A strand-rich protein surface that mixes nonpolar side chains with arginines and acidic groups poses a chemical problem: a binder has to cover the oily parts without cutting charged groups off from water and leaving them unpaired. The surface here belongs to a bacterial type II secretion system protein E domain-containing protein from Oenococcus oeni, and the binder is a helical miniprotein of 63 residues. Every structure and every effect on binding described below is computed, not measured.

The target sequence, which may be one domain of the protein: MQNYFKSLLKEAVDSNSTDIYLLPDEEHYQIKFHDGSRPRSFRIISKLIATKLFSFLKFRAQMNITENRRPQMGSMDWSLDKQNLSLRISTVGDFKNQETMVIRFFMIVKSTISFG

The starting binder, which is the parent sequence until a mutant improves on it: PMSEDDKELAFRVAIVGYRISLRRAKPSERAKAEAHIREGFEETGAESGDLEEAERLFREVVA

Predicted starting complex, target first:
């Protein structure tokens, strides 16, 4: 799952997106990117893949993996090749415990220079 | 601790996710879905966020 998310995040970054949406759609999930102006559909994935991705991201972002209804927020840093990213992850669940997730990311600018 | 940006993001995901839920609810489920959505918005505390931008985002993402 780590390599899957790395690839997904790279696609989002390469398209100048700032947000990734994981949206429930029957027995599938839609992945959409948002670049500040318009969302665009990227991919449809199975509910099985989406469930694994949710668990992976919740674990890494220190969220409650077993909570599928209440709103949650988490964060993590991610190294993507030449870039350091800050990720903010927010979820809500519906009355049937189906979740929607948004991943917002931005570049971490390191301006500190150390000698030593 | 929740920054202003984090609060806005939480509100946006709620708008998007709850609108999808309402659209998919069967007629017999609608009251339950609406009650759940109301409780979820109260729980987020996002009463006076940027509602216009959130509604625009919902139409762009989900529609």
């Amino acid at each position: 799952m780590q390599n899957y998310f790395k690839s997904l995040l790279k696609e989002a970054v390469d398209s100048n997106s700032t947000d990734i949406y994981l949206l429930p759609d029957e027995e599938h999930y839609q992945i959409k990117f948002h670049d500040g102006s318009r969302p665009r559909s990227f991919r449809i994935i199975s509910k099985l893949i989406a469930t694994k991705l949710f668990s992976f991201l919740k674990f890494r972002a220190q969220m409650n993996i077993t909570e599928n209804r209440r709103p949650q927020m988490g964060s993590m840093d991610w190294s993507l090749d030449k870039q350091n990213l800050s990720l903010r992850i927010s979820t809500v669940g519906d009355f049937k415990n189906q979740e929607t997730m948004v991943i917002r990311f931005f570049m971490i600018v390191k301006s500190t220079i150390s000698f030593g | 601790p929740m920054s202003e940006d984090d609060k806005e993001l939480a509100f946006r995901v709620a708008i998007v996710g709850y609108r999808i839920s309402l659209r998919r609810a069967k007629p017999s489920e609608r009251a339950k879905a609406e009650a759940h959505i109301r409780e979820g918005f109260e729980e987020t505390g996002a009463e006076s966020g940027d509602l216009e931008e959130a509604e625009r985002l919902f139409r762009e993402v989900v529609a």

What happens when the binder takes Tyr18Gly in helix 1 and Glu43Leu in helix 2? The mutant is a poorer predicted binder. Glycine gives up the tyrosine's contact with target Val92, and leucine trades a salt bridge to target Arg70 for packing against Pro71. Either loss could outweigh a new contact between binder Val16 and target Tyr21.

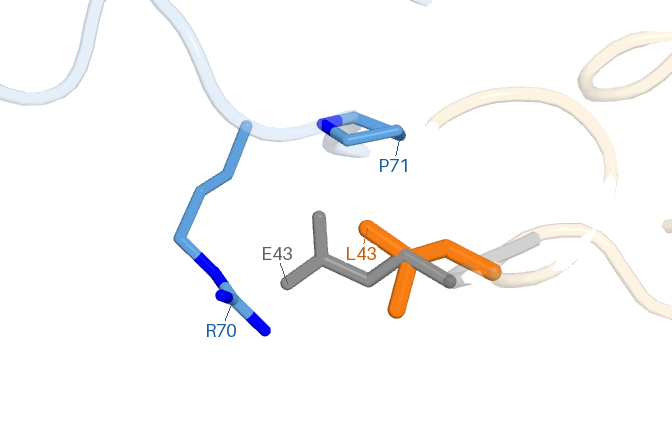
Glu43Leu beside target Arg70 and Pro71, with the old side chain gray, the new one orange and target residues blue. Dashes in these pictures mark polar contacts in a single prediction; some don't hold up in repeat predictions, and the text doesn't count them.

How do Leu9Arg and Arg24Glu, both in helix 1, fare? They are computed to be strongly unfavorable, and no reliable bound structure emerges. In the parent sequence, Leu9 lies among target Met73, Arg88, Ser90, Val102 and Arg104, while Arg24 hydrogen-bonds to target Gln98. A positive charge placed near two target arginines is a plausible cause, though the replacements are not tested separately.

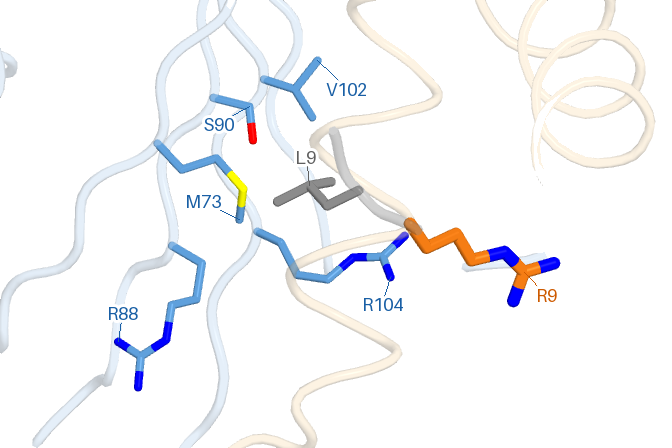
Leu9Arg among target Met73, Arg88, Ser90, Val102 and Arg104.

What comes of Glu8Asp in helix 1 with Ala33Leu in helix 2? This mutant is a better predicted binder and becomes the parent sequence. The shorter Asp8 keeps the salt bridge to target Arg104, binder Asp5 now pairs with the same arginine, and binder Ser21 gains a hydrogen bond to target Asp94. Leu33 only grazes target Asp94 and Phe95, whereas alanine rests against Phe95, so the polar gains seem the likelier explanation.

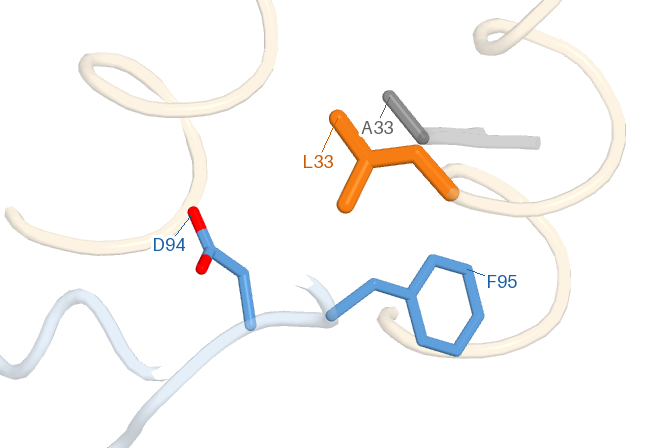
Ala33Leu beside target Asp94 and Phe95.

What is the effect of Asp5Glu and Asp8Asn, early in helix 1? The pair is computed to be roughly neutral and is not kept. Both salt bridges to target Arg104 disappear: Glu5 hardly reaches it, and Asn8 offers a hydrogen bond instead. A neutral polar partner may therefore be enough for this arginine.

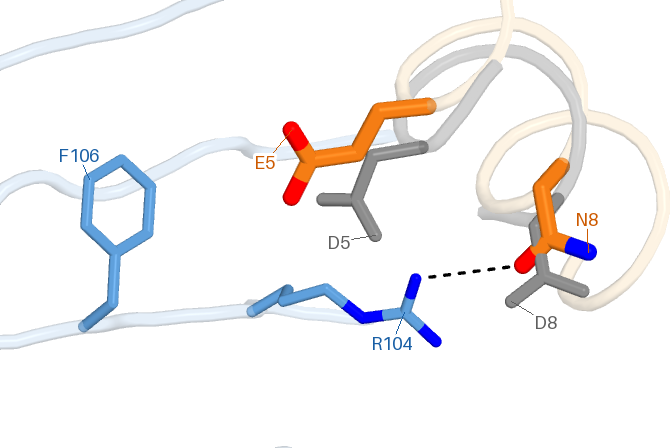
Asp8Asn and Asp5Glu near target Arg104 and Phe106.

How does a mutant with Tyr18Ala and Arg24Leu, later in helix 1, compare? It underperforms badly in silico, and its placement on the target is uncertain. Alanine removes the ring that covers target Val92, and leucine cannot form the salt bridge that Arg24 makes with target Asp25 in the current parent sequence. Both losses may contribute.

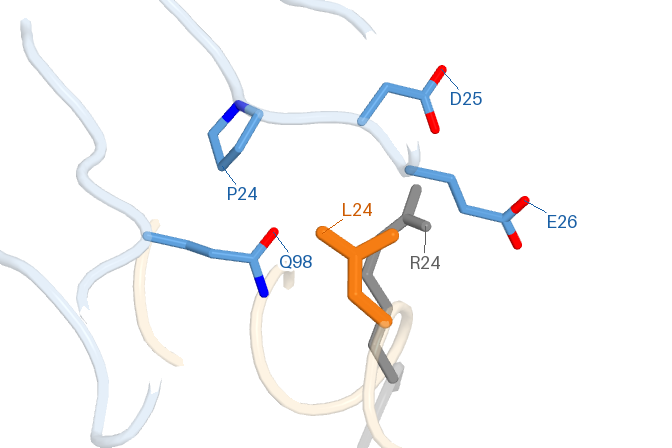
Arg24Leu near target Pro24, Asp25, Glu26 and Gln98.

What follows from Val16Glu in helix 1, together with Leu33Ala and His36Arg in helix 2? The result is a far better predicted binder, which takes over as the parent sequence. Glu16 lies against target Tyr21, which valine only brushes, and the restored Ala33 again meets target Phe95. Arg36 keeps the histidine's hydrogen bond to the backbone of target Gly93, adds one to the backbone of Arg69 and reaches Phe95. Its length and hydrogen-bond donors may offset the like charge of Arg69 nearby.

Elsewhere, binder Arg12 and Ala25 settle against target Tyr21 and Phe95, respectively, while binder Thr44 and Val61 lose their packing and Ser21 its hydrogen bond. No single replacement can be given the credit.

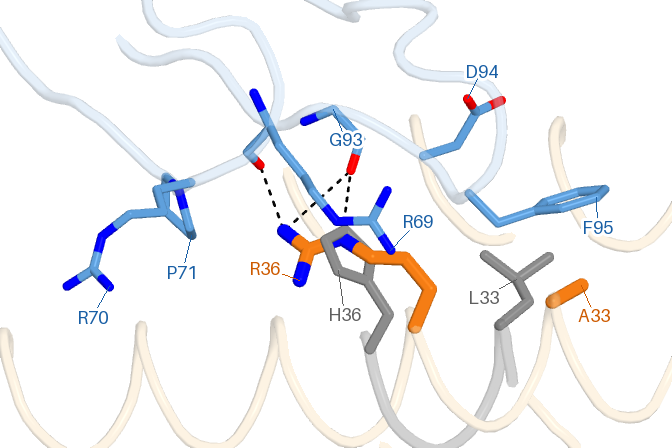
His36Arg and Leu33Ala with target Arg69, Gly93, Asp94 and Phe95.

What do Tyr18Arg in helix 1 and Lys32Arg in helix 2 do? They are computed to be highly unfavorable, leaving no trustworthy model of the complex. In the parent sequence, Tyr18 touches target Val92 and Lys32 lies along target Phe95. Lysine to arginine is the milder change, so suspicion falls on exchanging an aromatic ring for a charge beside a nonpolar valine.

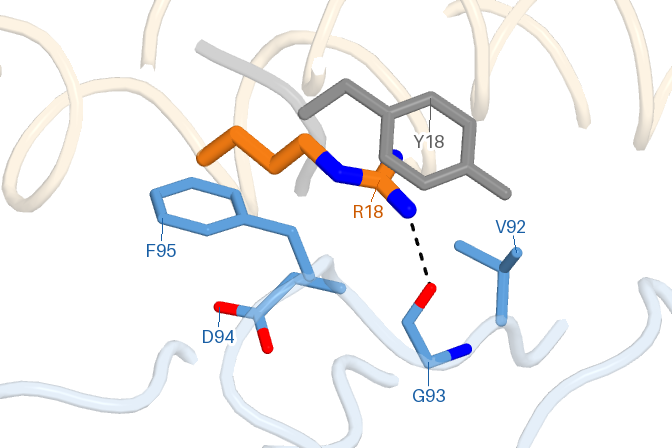
Tyr18Arg beside target Val92, Gly93, Asp94 and Phe95.

How does the binder respond to Glu16Leu, Arg36Tyr and, in the loop between their helices, Ala25Phe? It becomes a much poorer predicted binder with no well-defined bound position. The replacements affect the Glu16 contact with target Tyr21, the Arg36 hydrogen bonds to the target backbone, and the Ala25 contact with target Phe95. Two new rings around Phe95 might crowd it.

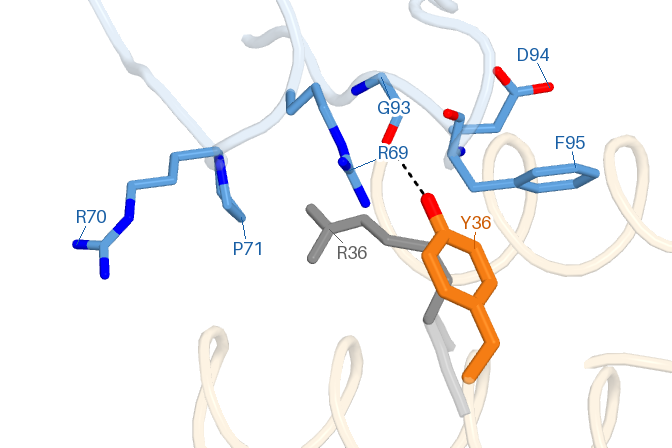
Arg36Tyr with target Arg69, Gly93, Asp94 and Phe95.

What about Val13Trp and Arg24Asn in helix 1, combined with Arg36Gln in helix 2? The mutant underperforms severely in silico and cannot be placed with confidence. Binder Val13 nestles against two target strands, Ser90 to Val92 and Thr100 to Val102, where tryptophan is probably too large. Removing the Arg24 salt bridge, now to target Glu26, and shortening residue 36 may add to the cost.

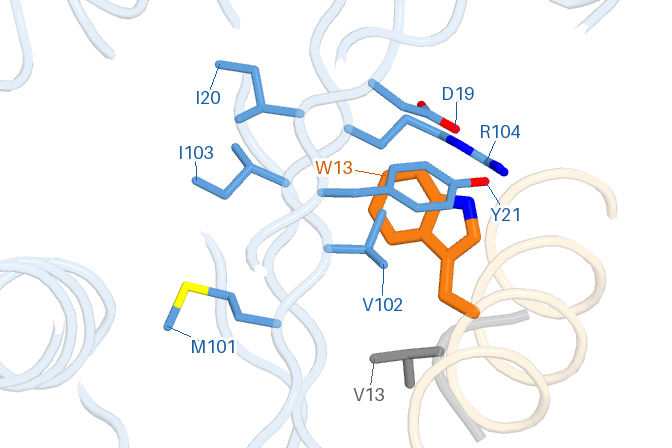
Val13Trp, laid onto the parent's pose, near target Asp19, Tyr21, Val102 and Arg104.

Where do Asp5Tyr and Ala14Met in helix 1 leave the design? It performs about the same in silico, so the parent sequence stays. Tyr5 exchanges a salt bridge with target Arg104 for packing against Arg88 and Arg104, and Met14 makes fuller contact with target Val92. Binder Ser21 regains its hydrogen bond, while binder Glu43 loses contact with target Pro71. The gains and losses appear to cancel.

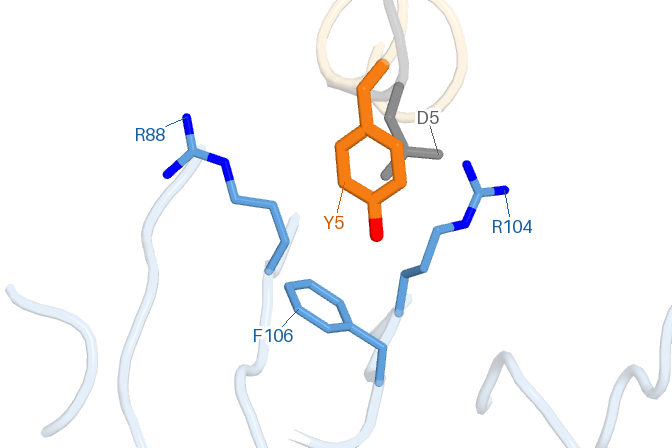
Asp5Tyr beside target Arg88, Arg104 and Phe106.

What results from Asp6Pro and Glu16Asp in helix 1 with Ala25Gln in the loop? The combination is computed to be very unfavorable, and it yields no dependable complex. Binder Asp6 normally touches target Met73 and pairs with Arg88; proline removes that charge and may distort the helix. A shorter residue 16 and a larger residue 25 could also disturb the fit at target Tyr21 and Phe95.

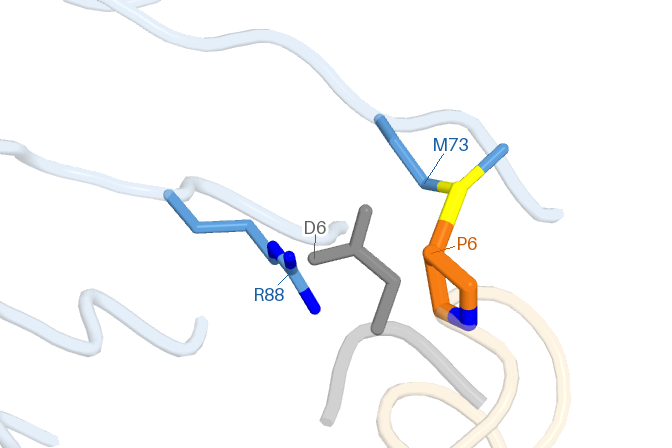
Asp6Pro beside target Met73 and Arg88.

How do Glu16Leu in helix 1 and Arg36Gln and Glu43Ile in helix 2 work together? They give a far poorer predicted binder. Leu16 contacts target Leu23 as well as Tyr21, and binder Val61 returns to Tyr21 as binder Arg12 leaves it. Gln36 hydrogen-bonds to the target backbone at Phe95 instead of Arg69 and Gly93, while Ile43 stays against target Pro71 but forfeits the salt bridge to Arg70. The new contacts apparently do not repay the polar ones lost.

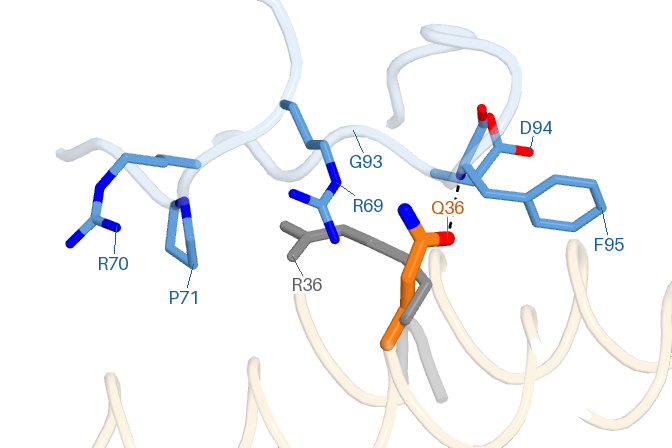
Arg36Gln with target Arg69, Gly93, Asp94 and Phe95.

What happens with Val13Tyr and Ser21Asn, both in helix 1? The mutant falls far short in silico, with no convincing bound arrangement. Like tryptophan, tyrosine probably overfills the space that valine occupies on the target strands. Asparagine may also fit less well than serine against target Asp94.

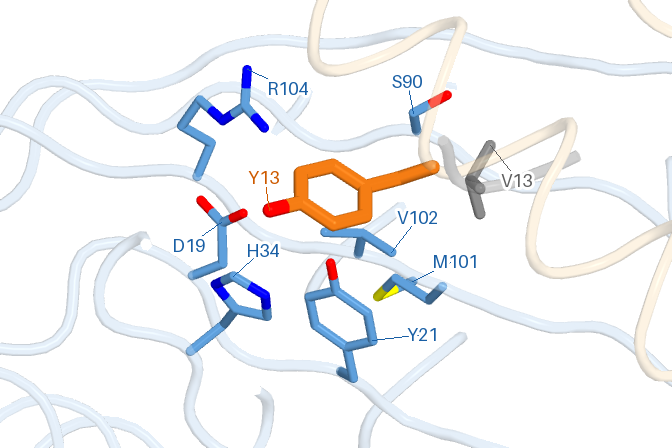
Val13Tyr, laid onto the parent's pose, near target Tyr21, Ser90, Val102 and Arg104.

How does the set Leu9Phe, Arg24Asn and Ala33Met, spanning helices 1 and 2, perform? It is computed to be strongly unfavorable, and the binding geometry is unresolved. Phenylalanine may be too broad for the leucine's place by target Met73 and Val102, and methionine too long for the alanine's place by target Phe95. Asn24 also lacks the charge that pairs with target Glu26.

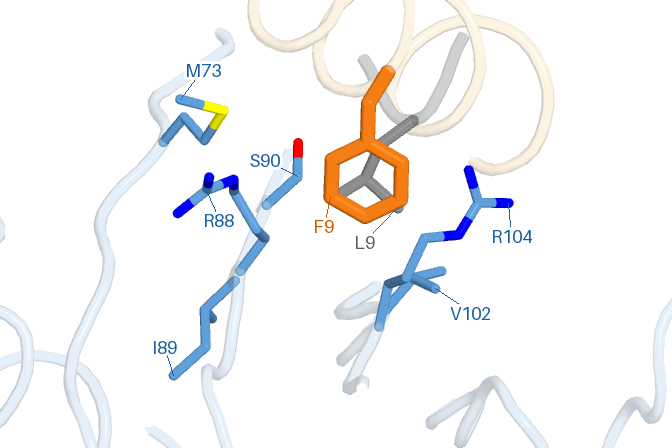
Leu9Phe among target Met73, Arg88, Ser90, Val102 and Arg104.

What is the effect of Ala31Glu and Ala46Lys in helix 2? The mutant outperforms the parent sequence in silico and replaces it. Neither position makes a steady contact with the target, before or after. Binder Asp5 gains a backbone hydrogen bond with target Arg104 and binder Ser21 bonds to target Asp94, while binder Arg36 loses its hydrogen bonds to the target backbone. These shifts do not clearly explain the gain, which may reflect the binder's own helix stability or charge distribution.

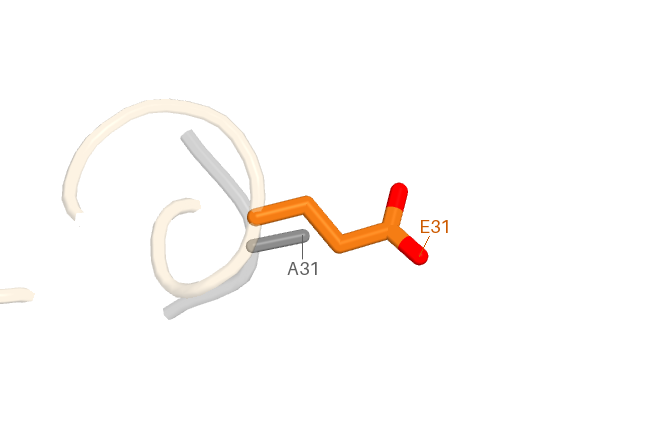
Ala31Glu, with no target residue close enough to be drawn.

What do Ala10Gln and Val13His in helix 1 bring? The mutant is a much poorer predicted binder. Gln10 makes firmer contact with target Met73, and His13 keeps the valine's neighbors while hydrogen-bonding to target Ser90 and Thr100. Binder Arg36 recovers its backbone bonds and binder Glu39 pairs with target Arg69, but packing at target Tyr21 and Pro24 is reduced and the Ser21 hydrogen bond is lost. Burying a larger, polar ring may cost more than its hydrogen bonds return.

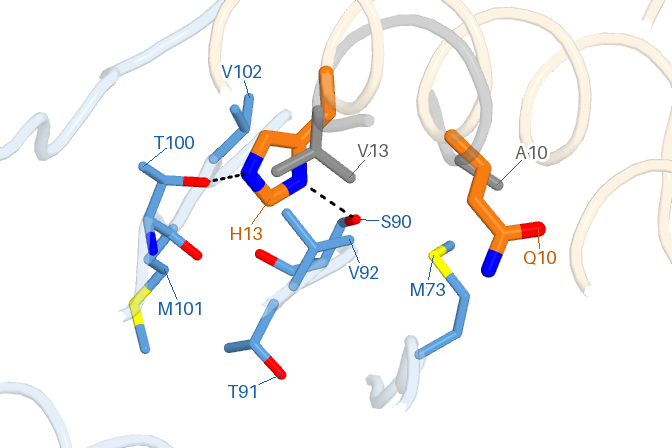
Val13His and Ala10Gln with target Met73, Ser90, Val92, Thr100 and Val102.

How do the neighboring helix 1 replacements Leu9His and Ala10Pro fare? They underperform by a wide margin in silico, and no credible complex is obtained. Histidine puts a polar ring where leucine meets target Met73 and Val102. Ala10 only skims target Met73 and Ser90, but a proline there is likely to disrupt the helix.

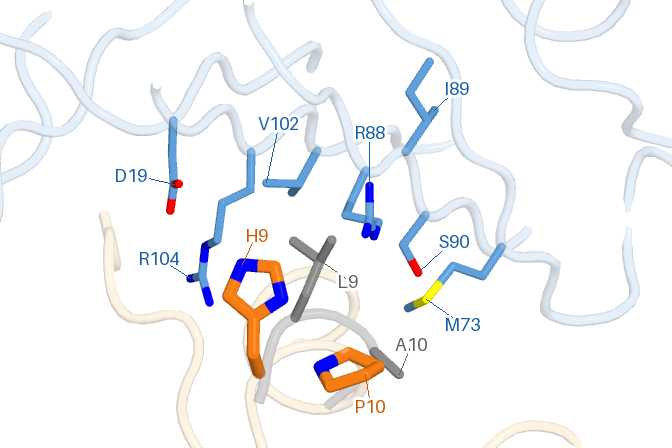
Leu9His and Ala10Pro, laid onto the parent's pose, near target Met73, Arg88, Ser90 and Val102.

The best design overall carries Glu8Asp, Val16Glu, Ala31Glu, His36Arg and Ala46Lys. It is a far better predicted binder than the starting design, and its interface is modelled with confidence. Its sequence: PMSEDDKDLAFRVAIEGYRISLRRAKPSEREKAEARIREGFEETGKESGDLEEAERLFREVVA

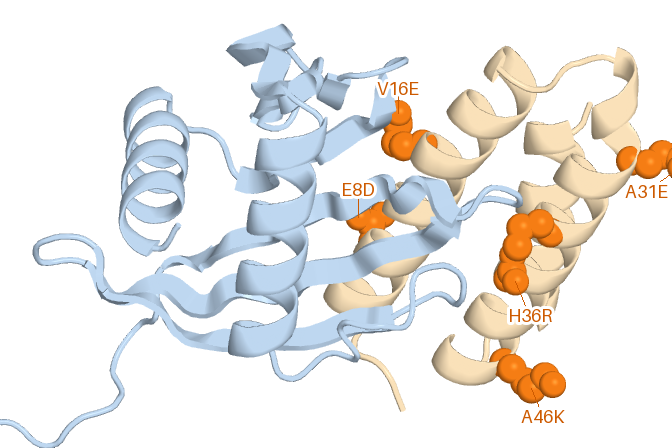
The final complex, with the target pale blue, the binder pale orange and side chains that differ from the start as orange spheres.

For this target, the predictions favor modest aliphatic side chains at binder positions 9 and 13, where leucine and valine lie on the strands around target Ser90 and Val102. Around them, they favor an acid at position 6 for target Arg88, an acid or amide at 8 for target Arg104, and an acid at 43 for target Arg70. Binder Arg12 and Glu16 cover target Tyr21, Tyr18 covers target Val92, and Ile20 covers target Leu23 and Pro24. Target Phe95 is enclosed by the binder's small Ala25 and Ala33 and its longer Glu29, Lys32 and Arg36.

The predictions disfavor aromatic or charged residues at position 9, larger rings at 13, proline in helix 1, and the loss of Glu16, Tyr18, Arg24 or Arg36, although each of these lessons comes from mutants with several replacements. Preserving the compact nonpolar center and its polar rim appears to count for more than simply adding contacts.